# Nanobody mutations against a Clostridium DUF4829 domain-containing protein

The target is a DUF4829 domain-containing protein from an unclassified Clostridium, possibly one domain of it: MKKLISILISIFLLGNVIYYKHNINMCKDMNYAVNRFFTEGIFNKYKLYKIDSKNVYFSNGEISFLKISGISYNSPYREVTYRVLVKKDSKGIWKIERVYEDNAFEK

The starting nanobody, numbered sequentially like the target: EVQLVESGGGLVQAGGSLRLSCAASGSISGIYLAGWYRQAPGKQRVVVASIWDSGTTKYSNSVKGRFTISRDNAKNTVYLQMNSLKPEDTAVYYCWLFDDDLNFYWGQGTQVTVSS

This is the structural model for those sequences.
């Protein structure tokens, strides 16, 4: 009985590790990494209901600069625009490096 | 409004050195990330080097060991020291920069010509 429970726990933990590694590997696609960052997570202060627009303004193959817009999933639940810098690491994985909220008082 | 102004280009013999400068024409919030790319006539632009606010630098393989990117935060200026120049380094060199608010700036370029 105790051995069976231990095996089941190990399979569950292994399954979570495999799932985690798969999701990281999918971030070799910049669009996937950006979409995931802005649409997933329960504690994501940048979360959008959906991405209404995504415009690339600079890319050199190692970094990309984008403006992302959509309705915020967090209060006050209004349209927001973010200036987003993404960076590709040595393994080819894209990660969000910095996010800055664009507003009416900034160019 | 604010633009980057490149300087320091010119004609130099192979094996020589040049130091490029890239200065903001006005006030910026600081240098978060800056770099250089180059473009030869009729060719695609090529990444040269970048420098982050942390001081971390990156170089393309074609210039690694010969070029050094640096910055002076007090002057809002980025430098590219180019040593051991080769004819294949001939191009227009462009500076680009992100400030601390992620505003993007670029310059009009400076010509570097390396003769045999």

All structures and changes in binding described here are computed predictions, not measurements.

## Round 1: W52F + D101F

W52F + D101F underperforms the starting design in silico. The binder's Trp52, in CDR2, lies against the target's Ile63, Leu85, Lys87 and Glu97, while Asp101, in CDR3, touches target Tyr100 and makes a backbone hydrogen bond to target Arg83. Phenylalanine shrinks the first side chain and enlarges the second. The variant cannot be placed reliably, so its new contacts are unknown, and the starting design remains the incumbent.

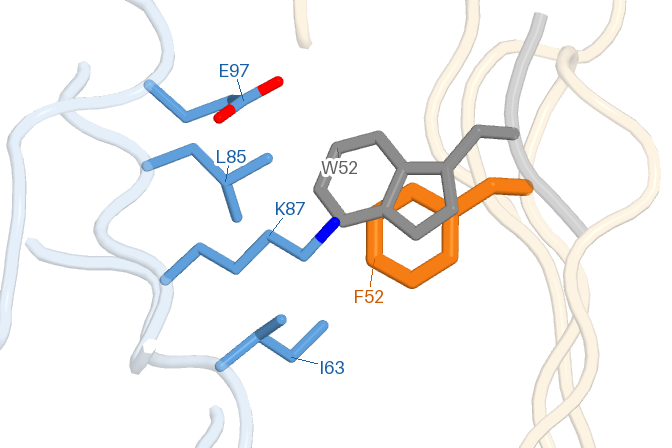
W52F, with the old side chain in gray, the new one in orange, and target Ile63, Leu85, Lys87 and Glu97 in blue. Throughout, dashed lines are the polar contacts of just the one model drawn; the text goes by what most predictions agree on, which may be fewer bonds.

## Round 2: Y32V + L102F + F104L

Predicted affinity falls sharply with Y32V + L102F + F104L. In the incumbent, CDR1's Tyr32 rests on target Leu85 and Arg98, and CDR3's Phe104 on target Phe58. The binder's Leu102 sits among target Arg83, Val84, Leu85, Arg98 and Tyr100, where a ring may be too bulky. No dependable pose emerges to check this.

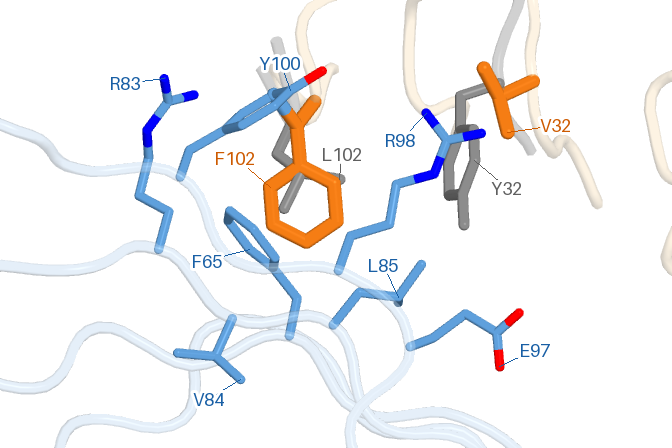
L102F and Y32V beside target Phe65, Arg83, Val84, Leu85, Glu97, Arg98 and Tyr100.

## Round 3: Y32M + W96Q + L102P

Y32M + W96Q + L102P brings a large predicted loss. The binder's Trp96 covers target Phe58 and Ile63, a hydrophobic patch that polar glutamine probably suits less well. Methionine removes the ring at binder position 32, and proline constrains the CDR3 backbone. The variant's placement is uncertain, and any of these could be responsible.

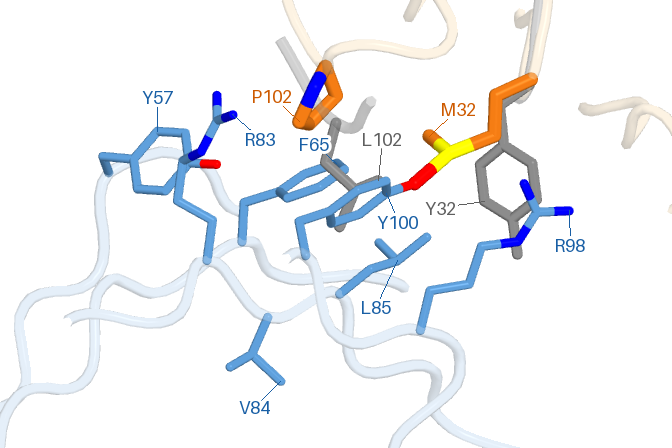
L102P and Y32M near target Phe65, Arg83, Leu85, Arg98 and Tyr100.

## Round 4: L33Y + F98L + N103T

L33Y + F98L + N103T is computed to be unfavorable. The binder's Leu33 meets target Ile63 and Leu85, where tyrosine might crowd the interface. Its Phe98 contacts target Phe58, Phe65 and Leu85, whereas its Asn103 only grazes target Arg83. The model is too unsure of the complex to show how the replacements fit.

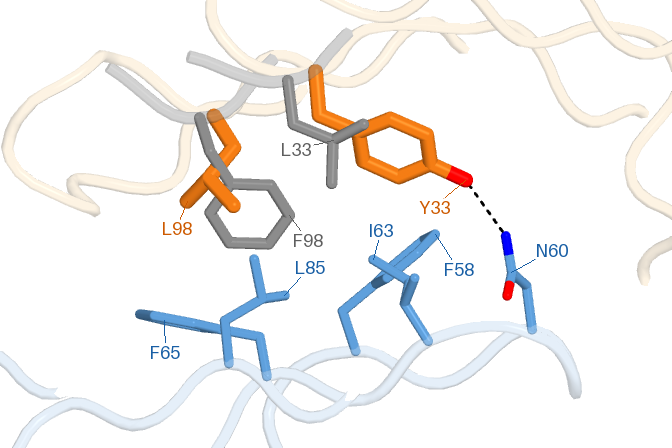
F98L and L33Y with target Phe58, Asn60, Ile63, Phe65 and Leu85.

## Round 5: F98Y + D101N + L102V

The combination F98Y + D101N + L102V is predicted to be very harmful. Tyrosine brings a hydroxyl to the binder position facing target Phe58, Phe65 and Leu85, and burying it without a partner could be costly. The other mutations remove a charge and shorten a side chain near target Tyr100. Without a trustworthy pose, none can be singled out.

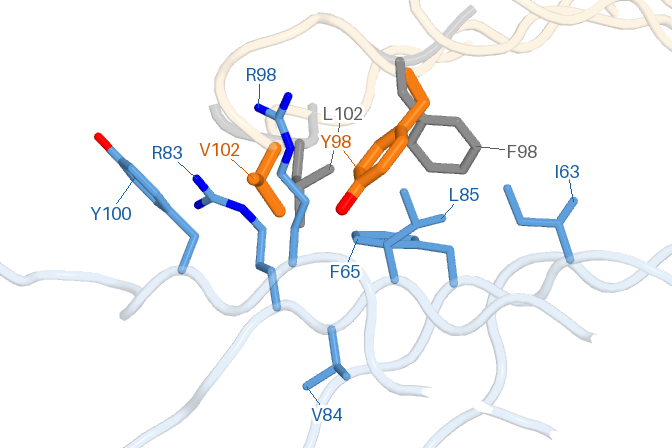
L102V and F98Y among target Ile63, Phe65, Arg83, Leu85 and Tyr100.

## Round 6: Y32F + D100G + L102R

Y32F + D100G + L102R badly underperforms in silico. The binder's Asp100 makes a backbone hydrogen bond to target Arg98; glycine could keep it but may loosen the loop. Binder Tyr32 loses its hydroxyl, and Arg102 would put positive charge near target Arg83 and Arg98. These remain inferences, as no clear binding mode is found.

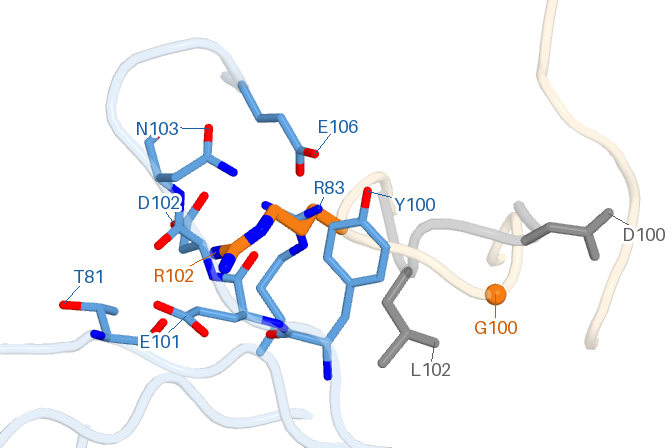
L102R and D100G, laid onto the incumbent's pose, near target Arg83, Tyr100, Glu101 and Glu106.

## Round 7: W52F + F98I

A large predicted loss follows W52F + F98I. Both mutations trim binder side chains that touch target Leu85, and the first also removes the indole NH, a potential hydrogen-bond donor. The variant finds no convincing pose. This is the second unfavorable combination containing W52F, which is suggestive but does not isolate it.

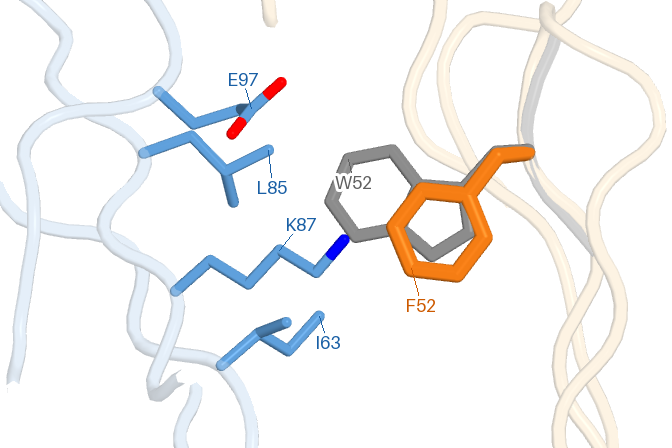
W52F, laid onto the incumbent's pose, with target Ile63, Leu85, Lys87 and Glu97.

## Round 8: F98I + N103E

With F98I + N103E, predicted affinity drops steeply. Isoleucine offers target Phe58, Phe65 and Leu85 less surface than the binder's phenylalanine does. Glutamate might seem a natural partner for target Arg83, but it also adds negative charge to an already acidic CDR3. The modelled complex is unreliable, leaving the cause open.

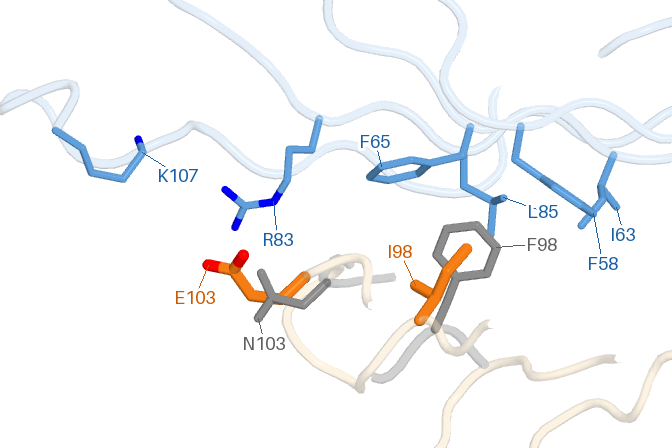
F98I and N103E near target Phe58, Phe65, Arg83, Leu85 and Lys107.

## Round 9: F98D + D101T + F104W

F98D + D101T + F104W is computed to be strongly unfavorable. Aspartate at binder position 98 would press a charge against hydrophobic target residues, which usually costs much in desolvation. Meanwhile, threonine adds branching beside target Tyr100 and tryptophan adds bulk beside target Phe58. The new contacts cannot be resolved.

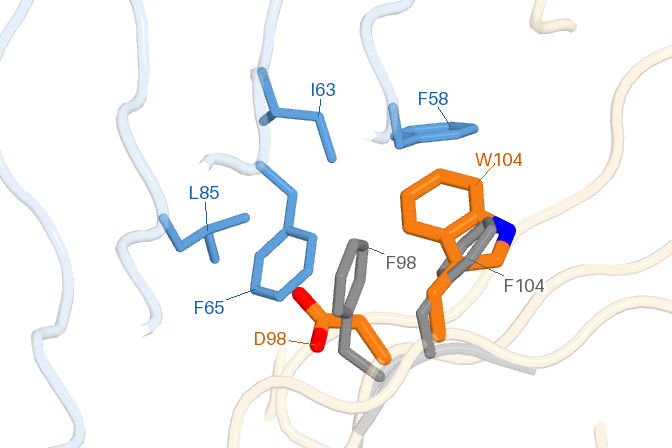
F98D and F104W, laid onto the incumbent's pose, with target Phe58, Ile63, Phe65 and Leu85.

## Round 10: Y32I + F98Q + L102F

The model predicts Y32I + F98Q + L102F to be highly harmful. Every residue replaced here touches target Leu85 in the incumbent. Losing a ring, adding a polar amide and enlarging the binder's Leu102 could together disrupt that packing, although the variant's position is too doubtful to confirm it.

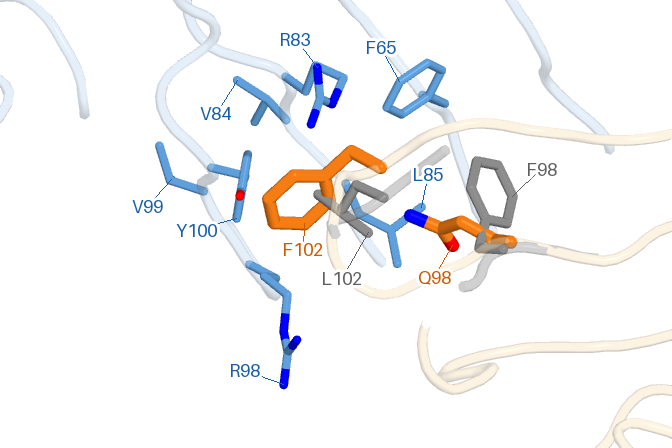
L102F and F98Q, laid onto the incumbent's pose, near target Phe65, Arg83, Leu85, Arg98 and Tyr100.

## Round 11: L33I + D100E + L102F

L33I + D100E + L102F gives a heavy predicted loss, with no settled pose. The first two mutations are conservative, changing the binder's branching near target Ile63 and lengthening its acid near target Arg98. L102F has now accompanied a large predicted loss in three combinations, consistent with limited room at that site.

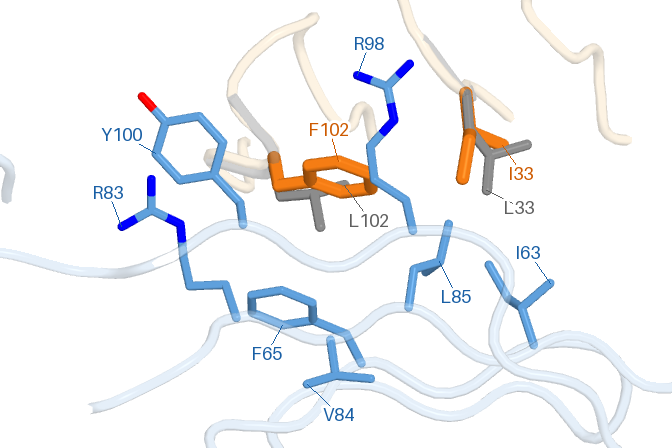
L102F and L33I, laid onto the incumbent's pose, near target Ile63, Arg83, Leu85, Arg98 and Tyr100.

## Round 12: F98Y + D101S + L102I

In silico, F98Y + D101S + L102I underperforms by a wide margin. Serine and isoleucine are modest changes to the binder residues facing target Arg83 and Tyr100. As in round 5, tyrosine's hydroxyl near target Phe65 is a plausible culprit, but the prediction again yields no credible contacts. The starting design is still the incumbent.

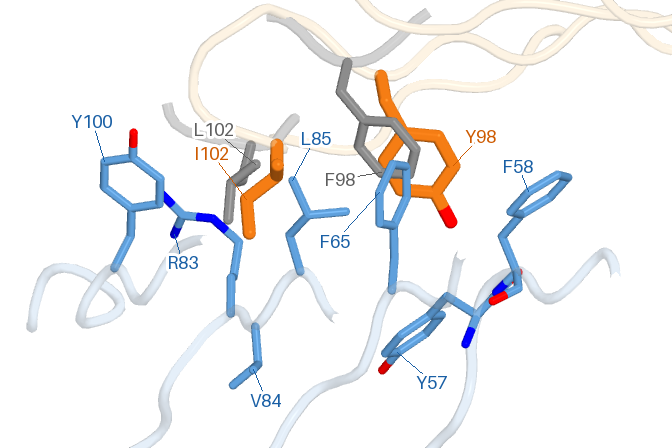
L102I and F98Y near target Phe58, Phe65, Arg83, Leu85 and Tyr100.

## Round 13: K58T + D101N

Predicted affinity rises with K58T + D101N, and this variant becomes the incumbent. The binder's Lys58, in CDR2, forms a salt bridge with target Glu62, whereas Thr58 makes no lasting contact. Asn101 keeps aspartate's backbone hydrogen bond to target Arg83 and its packing on target Tyr100. Elsewhere, binder Leu33 loses touch with target Leu85.

These contacts do not explain the gain. A neutral amide may be easier to accommodate than an acid against the target, but the mutations are not tested separately.

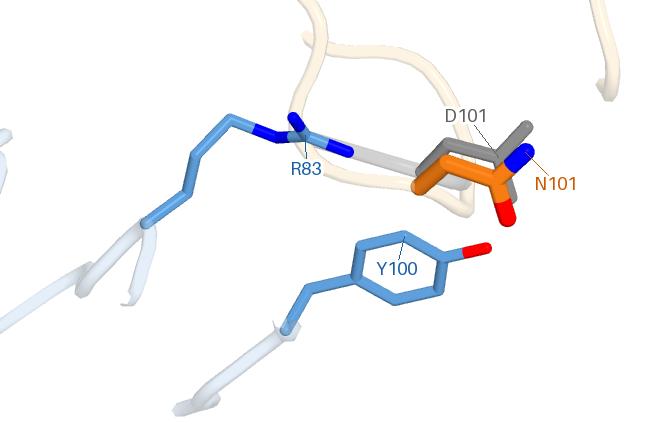
D101N beside target Arg83 and Tyr100.

## Round 14: L33V + L102V + N103R

L33V + L102V + N103R outperforms the incumbent in silico and replaces it. Where the binder's Asn103 only brushes target Arg83, Arg103 lies against it and reaches a salt bridge with target Glu106. That pairing may offset the repulsion between the arginines.

Binder Val102 gives up leucine's contacts with target Val84 and Leu85, but retains Phe65, Arg83, Arg98 and Tyr100, along with a backbone hydrogen bond to Arg83. Binder Val33 eases off target Ile63, touching it and Leu85 only lightly. The surrounding binder residues adjust: Tyr32 gains packing and a hydrogen bond with target Glu97, Phe98 reaches target Ile63, and Trp52 leaves target Leu85. Since L102V also appears in round 5, its companions evidently matter.

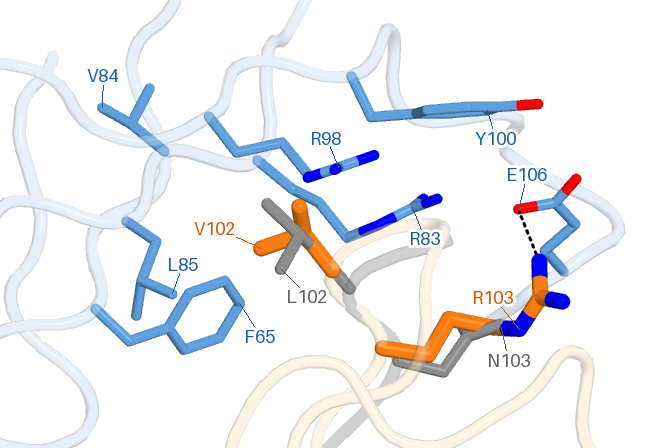
L102V and N103R with target Phe65, Arg83, Leu85, Arg98, Tyr100 and Glu106.

## Round 15: N101D + V102L + R103N

N101D + V102L + R103N, which restores the starting residues at these positions, is a predicted loss. Binder Asp101 lacks the hydrogen bond that Asn101 makes to target Tyr100 in the incumbent. Asn103 forfeits the salt bridge to target Glu106, and Phe104 slips off target Phe65.

The binder's Leu102 regains target Val84 and Leu85, and its Trp52 regains Leu85, but this extra packing apparently does not compensate. The incumbent stays, its Asn101, Val102 and Arg103 supported as a group.

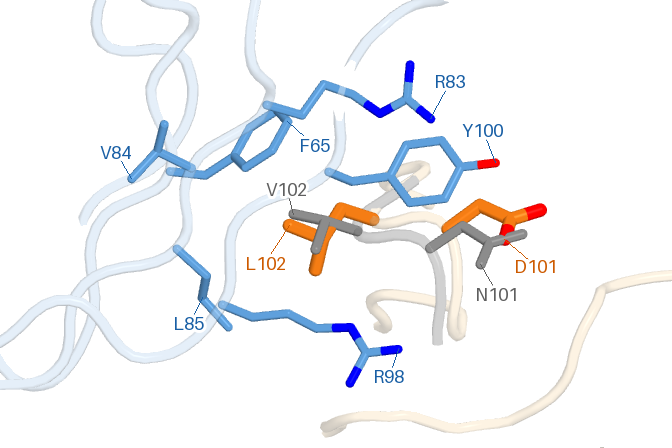
V102L and N101D near target Phe65, Arg83, Val84, Leu85, Arg98 and Tyr100.

## Round 16: G30S + T58N + F98I

G30S + T58N + F98I is computed to be favorable, and all three mutations are carried forward. Unlike threonine, the binder's Asn58 hydrogen-bonds to target Glu62, and binder Trp52 now does so too. Position 30, in CDR1, makes no persistent target contact as either glycine or serine.

Binder Ile98 keeps only target Leu85, giving up Phe58, Ile63 and Phe65, while binder Val102 picks up target Val84 and Leu85. The smaller side chain may let CDR3 settle differently. F98I belongs to large predicted losses in rounds 7 and 8, so it cannot be called helpful by itself.

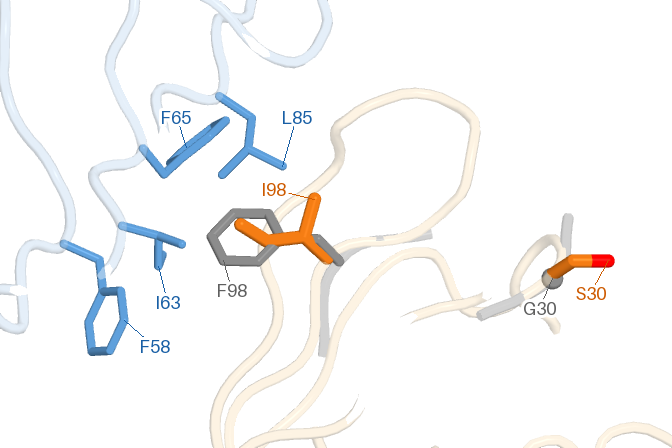
F98I and G30S, with target Phe58, Ile63, Phe65 and Leu85.

## The resulting design

The best design overall comes from round 16 and carries G30S + L33V + K58N + F98I + D101N + L102V + N103R. Its predicted gain over the start is large, and its interface is modelled with confidence.

Its sequence is: EVQLVESGGGLVQAGGSLRLSCAASGSISSIYVAGWYRQAPGKQRVVVASIWDSGTTNYSNSVKGRFTISRDNAKNTVYLQMNSLKPEDTAVYYCWLIDDNVRFYWGQGTQVTVSS

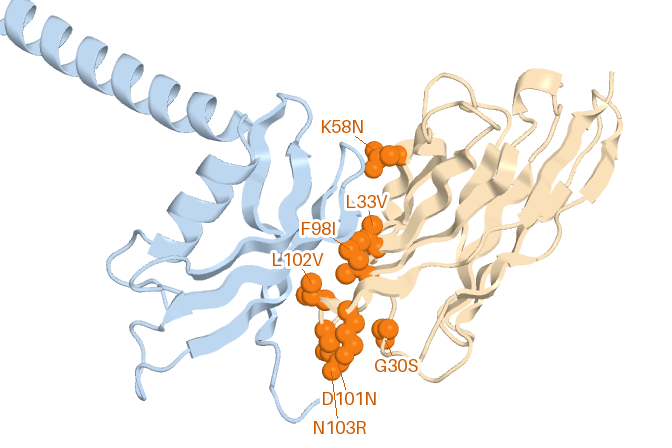
The whole final complex, with the target in pale blue, the binder in pale orange, and side chains that differ from the start as orange spheres.

## What this target wants from a binder

The predictions favor hydrophobic cover for the target's strand residues Phe58, Ile63, Phe65 and Leu85. The binder supplies it with aromatic Tyr37, Trp52, Trp96 and Phe104 and compact Ile98 and Val102. Binder Tyr32 also packs against target Leu85 and Arg98 while hydrogen-bonding to Glu97. Position 98 need not be aromatic, although isoleucine is favored only in the later background.

Polar partners complete the modelled interface. The binder's CDR3 makes backbone hydrogen bonds to target Arg98 and Arg83 through Asp100, Asn101 and Val102. The favored pattern has a neutral amide at 101, a small aliphatic side chain at 102, and an arginine at 103 that reaches target Glu106. Target Glu62 takes hydrogen bonds from binder Ser50, Trp52 and Asn58, with no apparent need for a salt bridge. In the framework, Arg45 bonds to the backbone of target Ser59, and Val47 rests on target Asn60.

The predictions disfavor combinations that put polar or charged groups at binder position 98, put phenylalanine, proline or arginine at 102, or replace Tyr32, Trp52, Trp96, Asp100 or Phe104. Because every mutation is tested alongside others, these are patterns to be wary of, and their individual costs remain unknown.